Scientist: The starting design is a nanobody against a bacterial DUF86 domain-containing protein.

The target sequence is: MKKIPINQEVIFSRMREIEKNIDKLTIFKGISLENFKKGENYAIGEHYLRRALEAVFDIGTHIGSRFPGERLSTYKDVALFLGKEGIVPQNFAKEKLLKMAGYRNRLVHFYAEVSVNELYEIIQNRLEDFTEFLQYLKLFLTDKDVGY

The nanobody sequence is: DVQLVESGGGLVQPGGSLRLSCAASGFTFSDYTMGWFRQAPGKEREFIGAIFAITGLPYYAISERGRFTISRDNSKNTLYLQMNSLRPEDTAVYYCAANHLLRVFMDREEYIDYWGQGTLVTVSS

In silico complex, binder last:
Amino acid sequence: MKKIPINQEVIFSRMREIEKNIDKLTIFKGISLENFKKGENYAIGEHYLRRALEAVFDIGTHIGSRFPGERLSTYKDVALFLGKEGIVPQNFAKEKLLKMAGYRNRLVHFYAEVSVNELYEIIQNRLEDFTEFLQYLKLFLTDKDVGY
Amino acid sequence: DVQLVESGGGLVQPGGSLRLSCAASGFTFSDYTMGWFRQAPGKEREFIGAIFAITGLPYYAISERGRFTISRDNSKNTLYLQMNSLRPEDTAVYYCAANHLLRVFMDREEYIDYWGQGTLVTVSS
């Protein structure tokens, strides 16, 4: 049986939140690193990236809670679960979601940070990873075998 | 100057097939999720399905699964809708739609960046 008892509207709401946070980050696409280092750009970028990553893993945890016997205690577990269950392709999970889990862990822990250079790199080159995740989720959630 | 131009509409008998095309210009086609809507006489415009820019995978409104196939050819900047087993209730104006890849939800009109002019499909009796 492939029908999974998931409240799709709750997840769609979190997906729209990801879109909004990523959209805010696009204001920094194409600016130089020197300009990104000015003013409050790091704080603004970090804020929206953190919220987008939080929403990714909130969605993954919610979906995982609906699978009998799944025990997802880390963001890494959530990423690997999504690939294992075919919610996203295995290679996307291993190559991109695991990186996102790493960023999320560093942003949560007070002793670990994402440097301004690394944040800039993520904003310039990795925002489409979030969009790709959303596209796989939309496909999964619109499968007639998913939902109540 | 963005343009979406649908073609391939016409009169077809029940049970028949049609392939619609949408030629796009004025934007980088591969940066856009493309989709199809239709509007039957006296009804609201309804979502048929879309095909994502990044993954290249299609998704459909639940009511349309099994008879319609969406595809795209980025080398020709063209979106396609293959319609099979047509019924009189499929009679409608069919619209091409485009949304930037950063927006995942195409199934609501208010989210659409660009619209085509529409092509009429009439399924007789």
């Amino acid at each position: 049986m492939k029908k999974i008892p998931i409240n799709q509207e709750v997840i769609f709401s979190r997906m729209r939140e990801i879109e909004k946070n990523i959209d805010k980050l696009t204001i920094f696409k194409g600016i130089s690193l020197e300009n990104f280092k000015k003013g409050e750009n790091y704080a603004i970028g970090e804020h929206y990236l953190r919220r987008a990553l939080e929403a990714v893993f909130d969605i993954g945890t919610h979906i995982g809670s609906r699978f009998p016997g799944e025990r997802l205690s880390t963001y890494k577990d959530v990423a690997l679960f999504l690939g294992k269950e075919g919610i996203v392709p295995q290679n996307f999970a291993k190559e991109k979601l695991l990186k996102m889990a790493g960023y999320r862990n560093r942003l949560v822990h007070f002793y670990a940070e994402v440097s301004v250079n690394e944040l800039y790199e993520i904003i310039q080159n990795r925002l489409e990873d979030f969009t790709e995740f959303l596209q796989y989720l939309k496909l999964f959630l619109t499968d007639k075998d998913v939902g109540y | 100057d963005v343009q979406l131009v649908e073609s391939g509409g016409g009169l077809v008998q029940p049970g028949g097939s049609l392939r619609l095309s949408c030629a796009a210009s004025g934007f980088t086609f591969s940066d856009y999720t493309m989709g199809w809507f239709r509007q039957a006489p006296g009804k609201e415009r309804e979502f048929i399905g879309a095909i994502f820019a990044i993954t290249g995978l299609p998704y459909y409104a639940i009511s349309e699964r099994g008879r319609f196939t969406i595809s795209r050819d980025n080398s020709k900047n063209t979106l396609y809708l293959q319609m099979n087993s047509l019924r009189p209730e499929d009679t409608a104006v069919y619209y091409c739609a485009a949304n930037h890849l950063l927006r995942v939800f195409m199934d609501r009109e208010e989210y659409i960046d660009y619209w085509g002019q529409g092509t009429l499909v009439t399924v007789s009796s």

How does it sit?

Colleague: Every structure and binding effect described here is computed, not measured. Numbering is sequential along each chain, with no antibody scheme.

The nanobody covers a helical surface. In CDR2, Phe52, Ile54, Thr55, Leu57 and Tyr59 line the target stretch from Glu128 to Leu139, with Ile54 and Thr55 hydrogen bonding to target Gln135. In CDR3, Leu101 meets target Glu128, the Val104 backbone hydrogen bonds to target Glu19, Phe105 rests near target Phe12, and Asp107 forms a salt bridge with target Lys138. Framework Arg65 hydrogen bonds to the backbone of target Thr142.

Scientist: What does F52D do?

Colleague: It is predicted to be strongly deleterious. The parent's CDR2 ring lies against target Gln135, Lys138 and Leu139, whereas the mutant cannot be placed reliably. A short, charged aspartate is probably a poor substitute for that broad nonpolar surface.

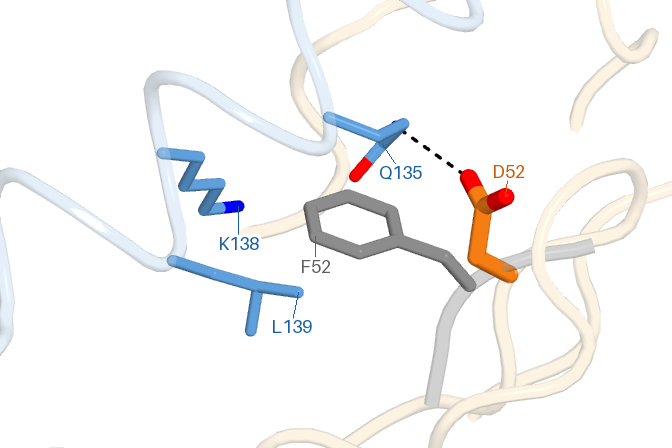
F52D beside target Gln135, Lys138 and Leu139, with the old side chain gray, the new one orange and target residues blue. Only one of the repeated predictions is pictured each time, with dashes for its possible hydrogen bonds; the text follows the consensus of the predictions, so the two can differ.

Scientist: What about P58T with L102G?

Colleague: The modelled interface deteriorates sharply, leaving no dependable binding position. In the parent, CDR2 Pro58 grazes target Leu139, and CDR3 Leu102 brushes target Glu19, Ile22, Thr26 and Thr131. Both replacements could loosen their loops, but their effects cannot be separated.

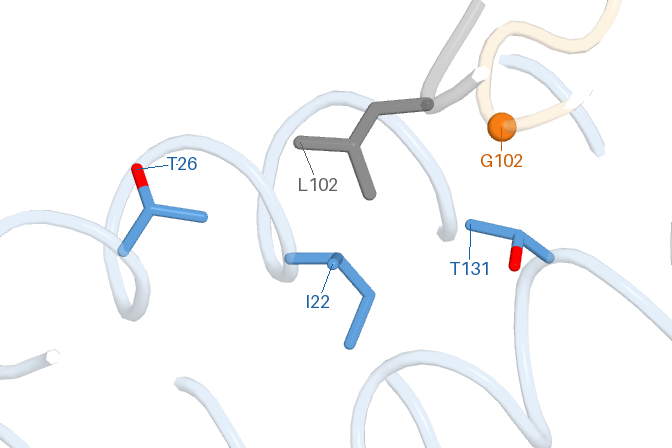
L102G with target Ile22, Thr26 and Thr131.

Scientist: And I54S with V104F?

Colleague: Predicted affinity is much lower, and the placement is uncertain. Ile54 in CDR2 normally rests against target Glu128, Thr131, Glu132 and Gln135, and Val104 in CDR3 against target Leu134 and Lys138. Serine may fill too little space, phenylalanine too much, or both.

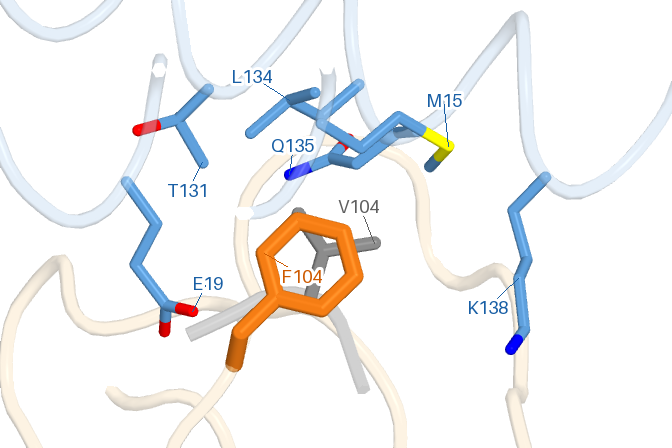
V104F among target Met15, Glu19, Thr131, Leu134, Gln135 and Lys138.

Scientist: How does I54R with F105H fare?

Colleague: That pair is predicted to be very harmful, with no trustworthy fit. Phe105 in the parent's CDR3 spans target Phe12, Met15, Arg16, Glu19 and Lys138, and histidine is smaller and more polar. Arginine at binder position 54 might suit the nearby glutamates in charge, but lacks isoleucine's compact shape. Either could be responsible.

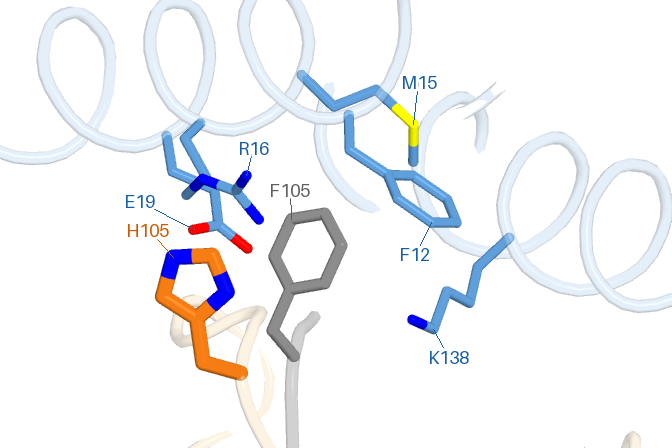
F105H laid onto the parent's pose, with target Phe12, Met15, Arg16, Glu19 and Lys138.

Scientist: What happens with L57A?

Colleague: The modelled interface improves, and this mutant becomes the parent. Leucine and alanine at this CDR2 position both contact target Leu139, so a methyl group seems sufficient, though the contacts do not explain the gain.

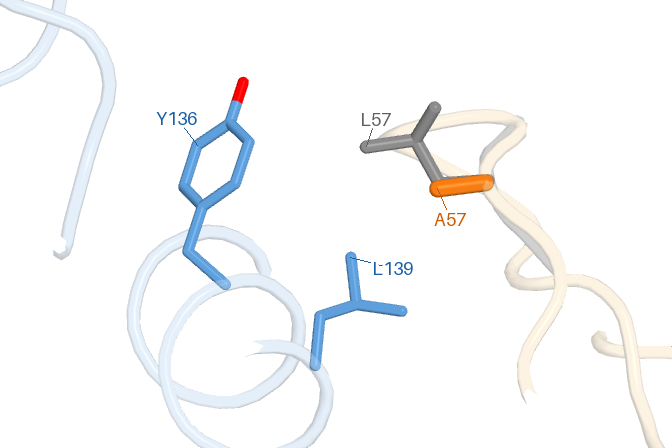
L57A beside target Tyr136 and Leu139.

Scientist: And F52Y?

Colleague: Predicted affinity is lower. Tyrosine keeps the ring's contacts with target Gln135, Lys138 and Leu139, but binder Phe105 loses touch with target Glu19. The added hydroxyl may shift how the nanobody sits. Phe52 stays.

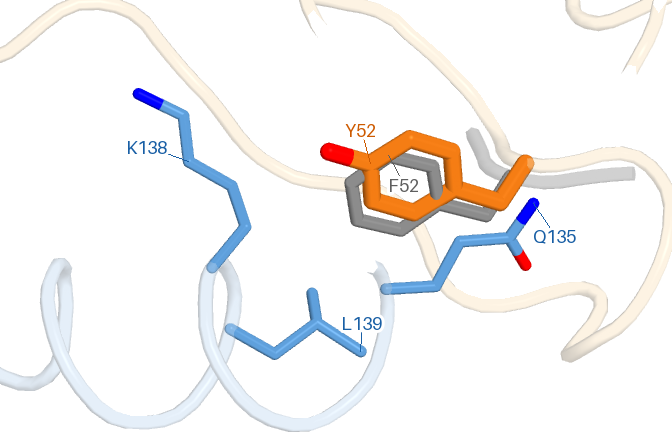
F52Y with target Gln135, Lys138 and Leu139.

Scientist: What about D31S with P58T?

Colleague: Together they are predicted to be deleterious. Asp31 in CDR1 sits near the like-charged target Glu128, while serine makes no lasting contact. Binder Thr58 skims target Leu139 just as proline does. Relieving repulsion ought to help, so losing proline's rigidity may be the cost, although neither replacement is seen alone.

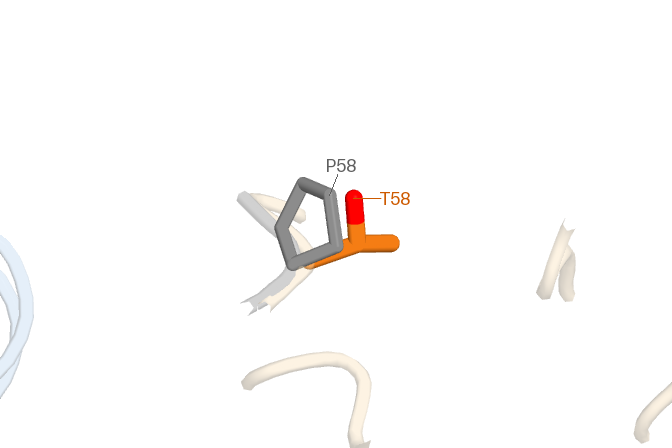
P58T, with no target residue close enough to be drawn.

Scientist: What does L102D do?

Colleague: The modelled interface deteriorates greatly, and the mutant has no convincing placement. Binder Leu102 only brushes the target, so lost contact hardly explains it. Leucine may support the shape of CDR3, or aspartate may be repelled by target Glu19.

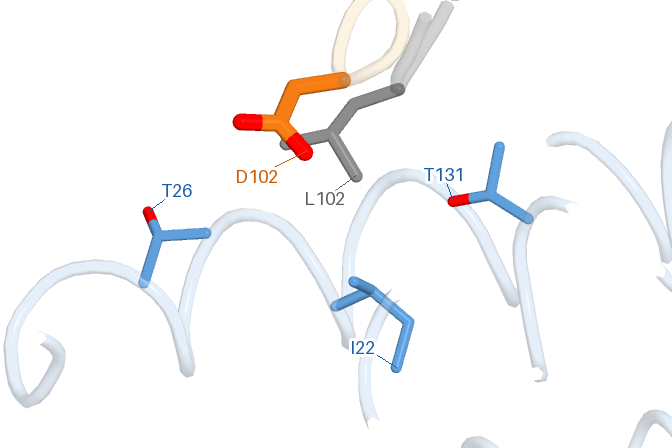
L102D laid onto the parent's pose, with target Ile22, Thr26 and Thr131.

Scientist: And A53H with P58V?

Colleague: Predicted affinity is far lower, with no reliable arrangement of the complex. In the parent's CDR2, Ala53 lightly touches target Gln135 and Pro58 grazes target Leu139. Histidine could crowd the loop, and valine could alter its backbone.

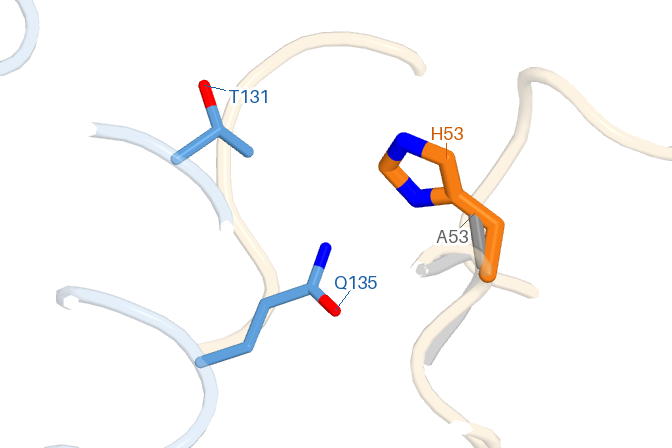
A53H laid onto the parent's pose, with target Thr131 and Gln135.

Scientist: How does D31R with A57L fare?

Colleague: It is predicted to be beneficial, and both replacements pass into the new parent. Where binder Asp31 faces a like charge, Arg31 forms a salt bridge with target Glu128. The restored Leu57 contacts target Leu139, as alanine does. The charge reversal is the likelier explanation, but no mutant isolates it.

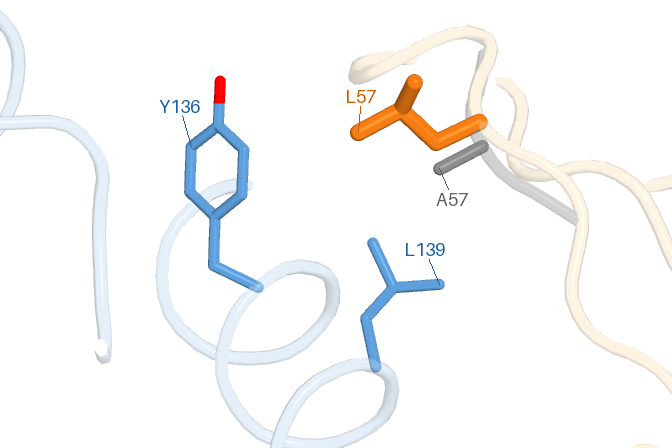
A57L beside target Tyr136 and Leu139.

Scientist: What about R31D with N99G?

Colleague: This mutant is predicted to be very harmful to binding, and its position becomes uncertain. It removes the arginine that pairs with target Glu128. Asn99 in CDR3 has no persistent target contact, but glycine there might make the loop too flexible.

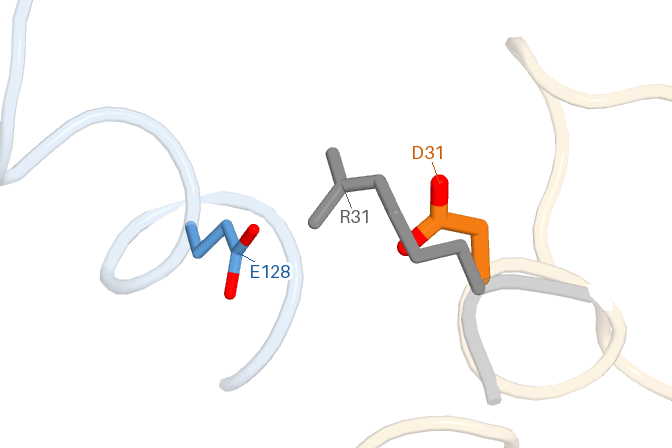
R31D laid onto the parent's pose, beside target Glu128.

Scientist: And R31D with M106P?

Colleague: Predicted affinity is much lower, without a dependable fit. Again a negative charge replaces the partner of target Glu128. Met106 in CDR3 does not consistently touch the target, but proline could distort the backbone between binder Phe105 and Asp107, which both do.

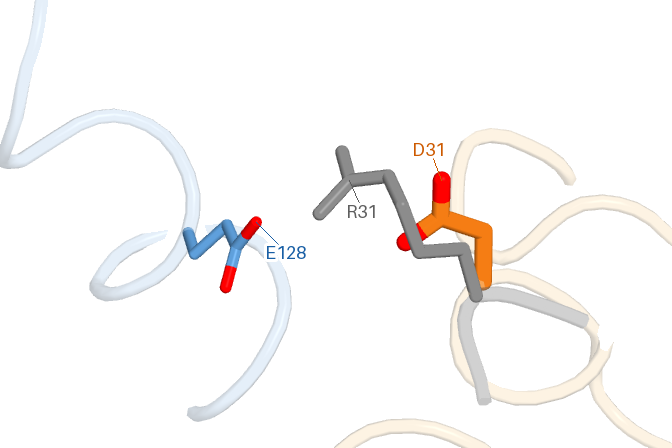
R31D overlaid on the parent's pose, with target Glu128.

Scientist: What happens with N99Q and I112A?

Colleague: The pair is predicted to be helpful, and this mutant becomes the parent. Neither CDR3 position makes lasting target contact before or after, yet their neighbors change. Binder Arg103 gains a salt bridge with target Asp23, Val104 trades target Lys138 for Gln135, and binder Arg108 approaches the like-charged target Arg16. The loop probably settles differently, through either replacement or both.

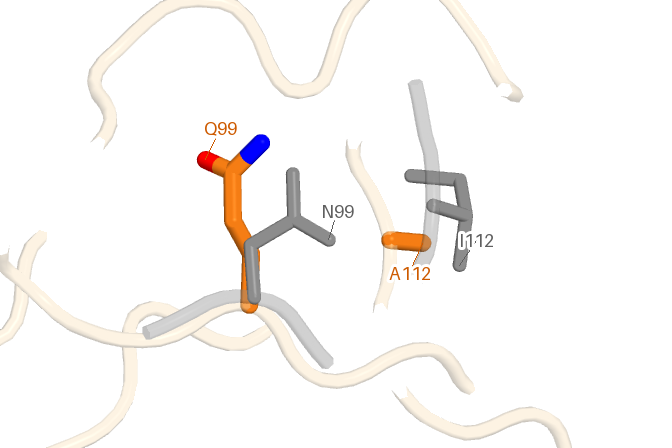
N99Q and I112A, with no target residue close enough to be drawn.

Scientist: What does R31D with M106P do in this parent?

Colleague: It is predicted to be strongly deleterious here too, with no reliable placement. The altered CDR3 apparently cannot compensate for losing the salt bridge to target Glu128 while taking on a proline.

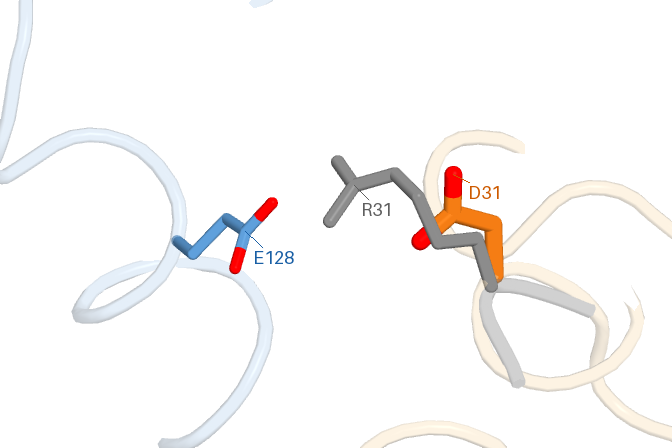
R31D laid onto this parent's pose, near target Glu128.

Scientist: And R103N with R108H?

Colleague: The modelled interface deteriorates severely. In CDR3, Asn103 gives up the salt bridge to target Asp23 and merely grazes Glu19, while His108 only brushes target Arg16. Binder Phe52 and Tyr59 lose target Leu139, and Leu101 loses target Glu128, although Leu57 gains target Tyr136 and Val104 regains target Lys138. Any relief of repulsion seems outweighed by the losses, so both arginines stay.

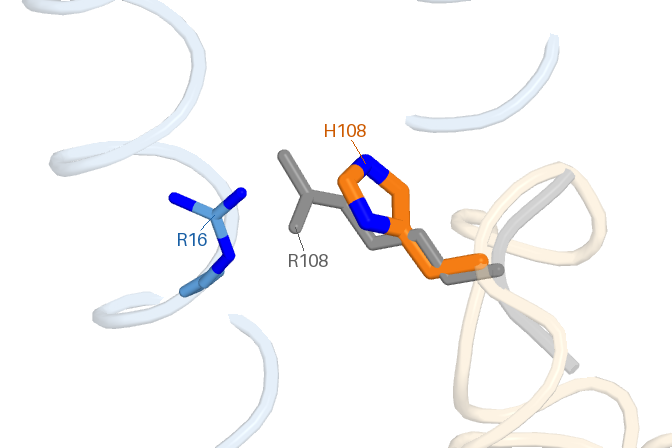
R108H beside target Arg16.

Scientist: Which design comes out best overall?

Colleague: The one carrying D31R, N99Q and I112A, with position 57 back to leucine. Its predicted affinity is much higher than the starting design's, and its interface is modelled with confidence.

Its sequence is: DVQLVESGGGLVQPGGSLRLSCAASGFTFSRYTMGWFRQAPGKEREFIGAIFAITGLPYYAISERGRFTISRDNSKNTLYLQMNSLRPEDTAVYYCAAQHLLRVFMDREEYADYWGQGTLVTVSS

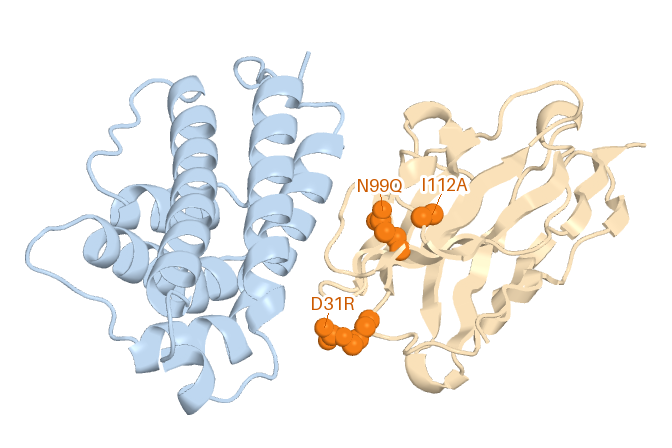
The whole final complex, with the target pale blue, the binder pale orange and side chains that differ from the start as orange spheres.

Scientist: What does this target want from a binder?

Colleague: The predictions favor nonpolar side chains against its helices, surrounded by complementary charges. On the binder, that means phenylalanine at 52, compact branched residues at 54 and 104, and an aromatic ring at 105, though the evidence for the last three comes from paired replacements. Thr55 supplies hydrogen bonding to target Gln135, and position 57 accepts alanine or leucine. Binder Arg31, Arg103 and Asp107 pair with target Glu128, Asp23 and Lys138, respectively.

The predictions argue against aspartate at binder positions 52 and 102, and even tyrosine at 52. Less directly, they disfavor a negative charge at 31, replacing Pro58, and putting glycine or proline at the CDR3 positions tried. Residues with little or no target contact deserve care, since they may shape the loops that carry the interface.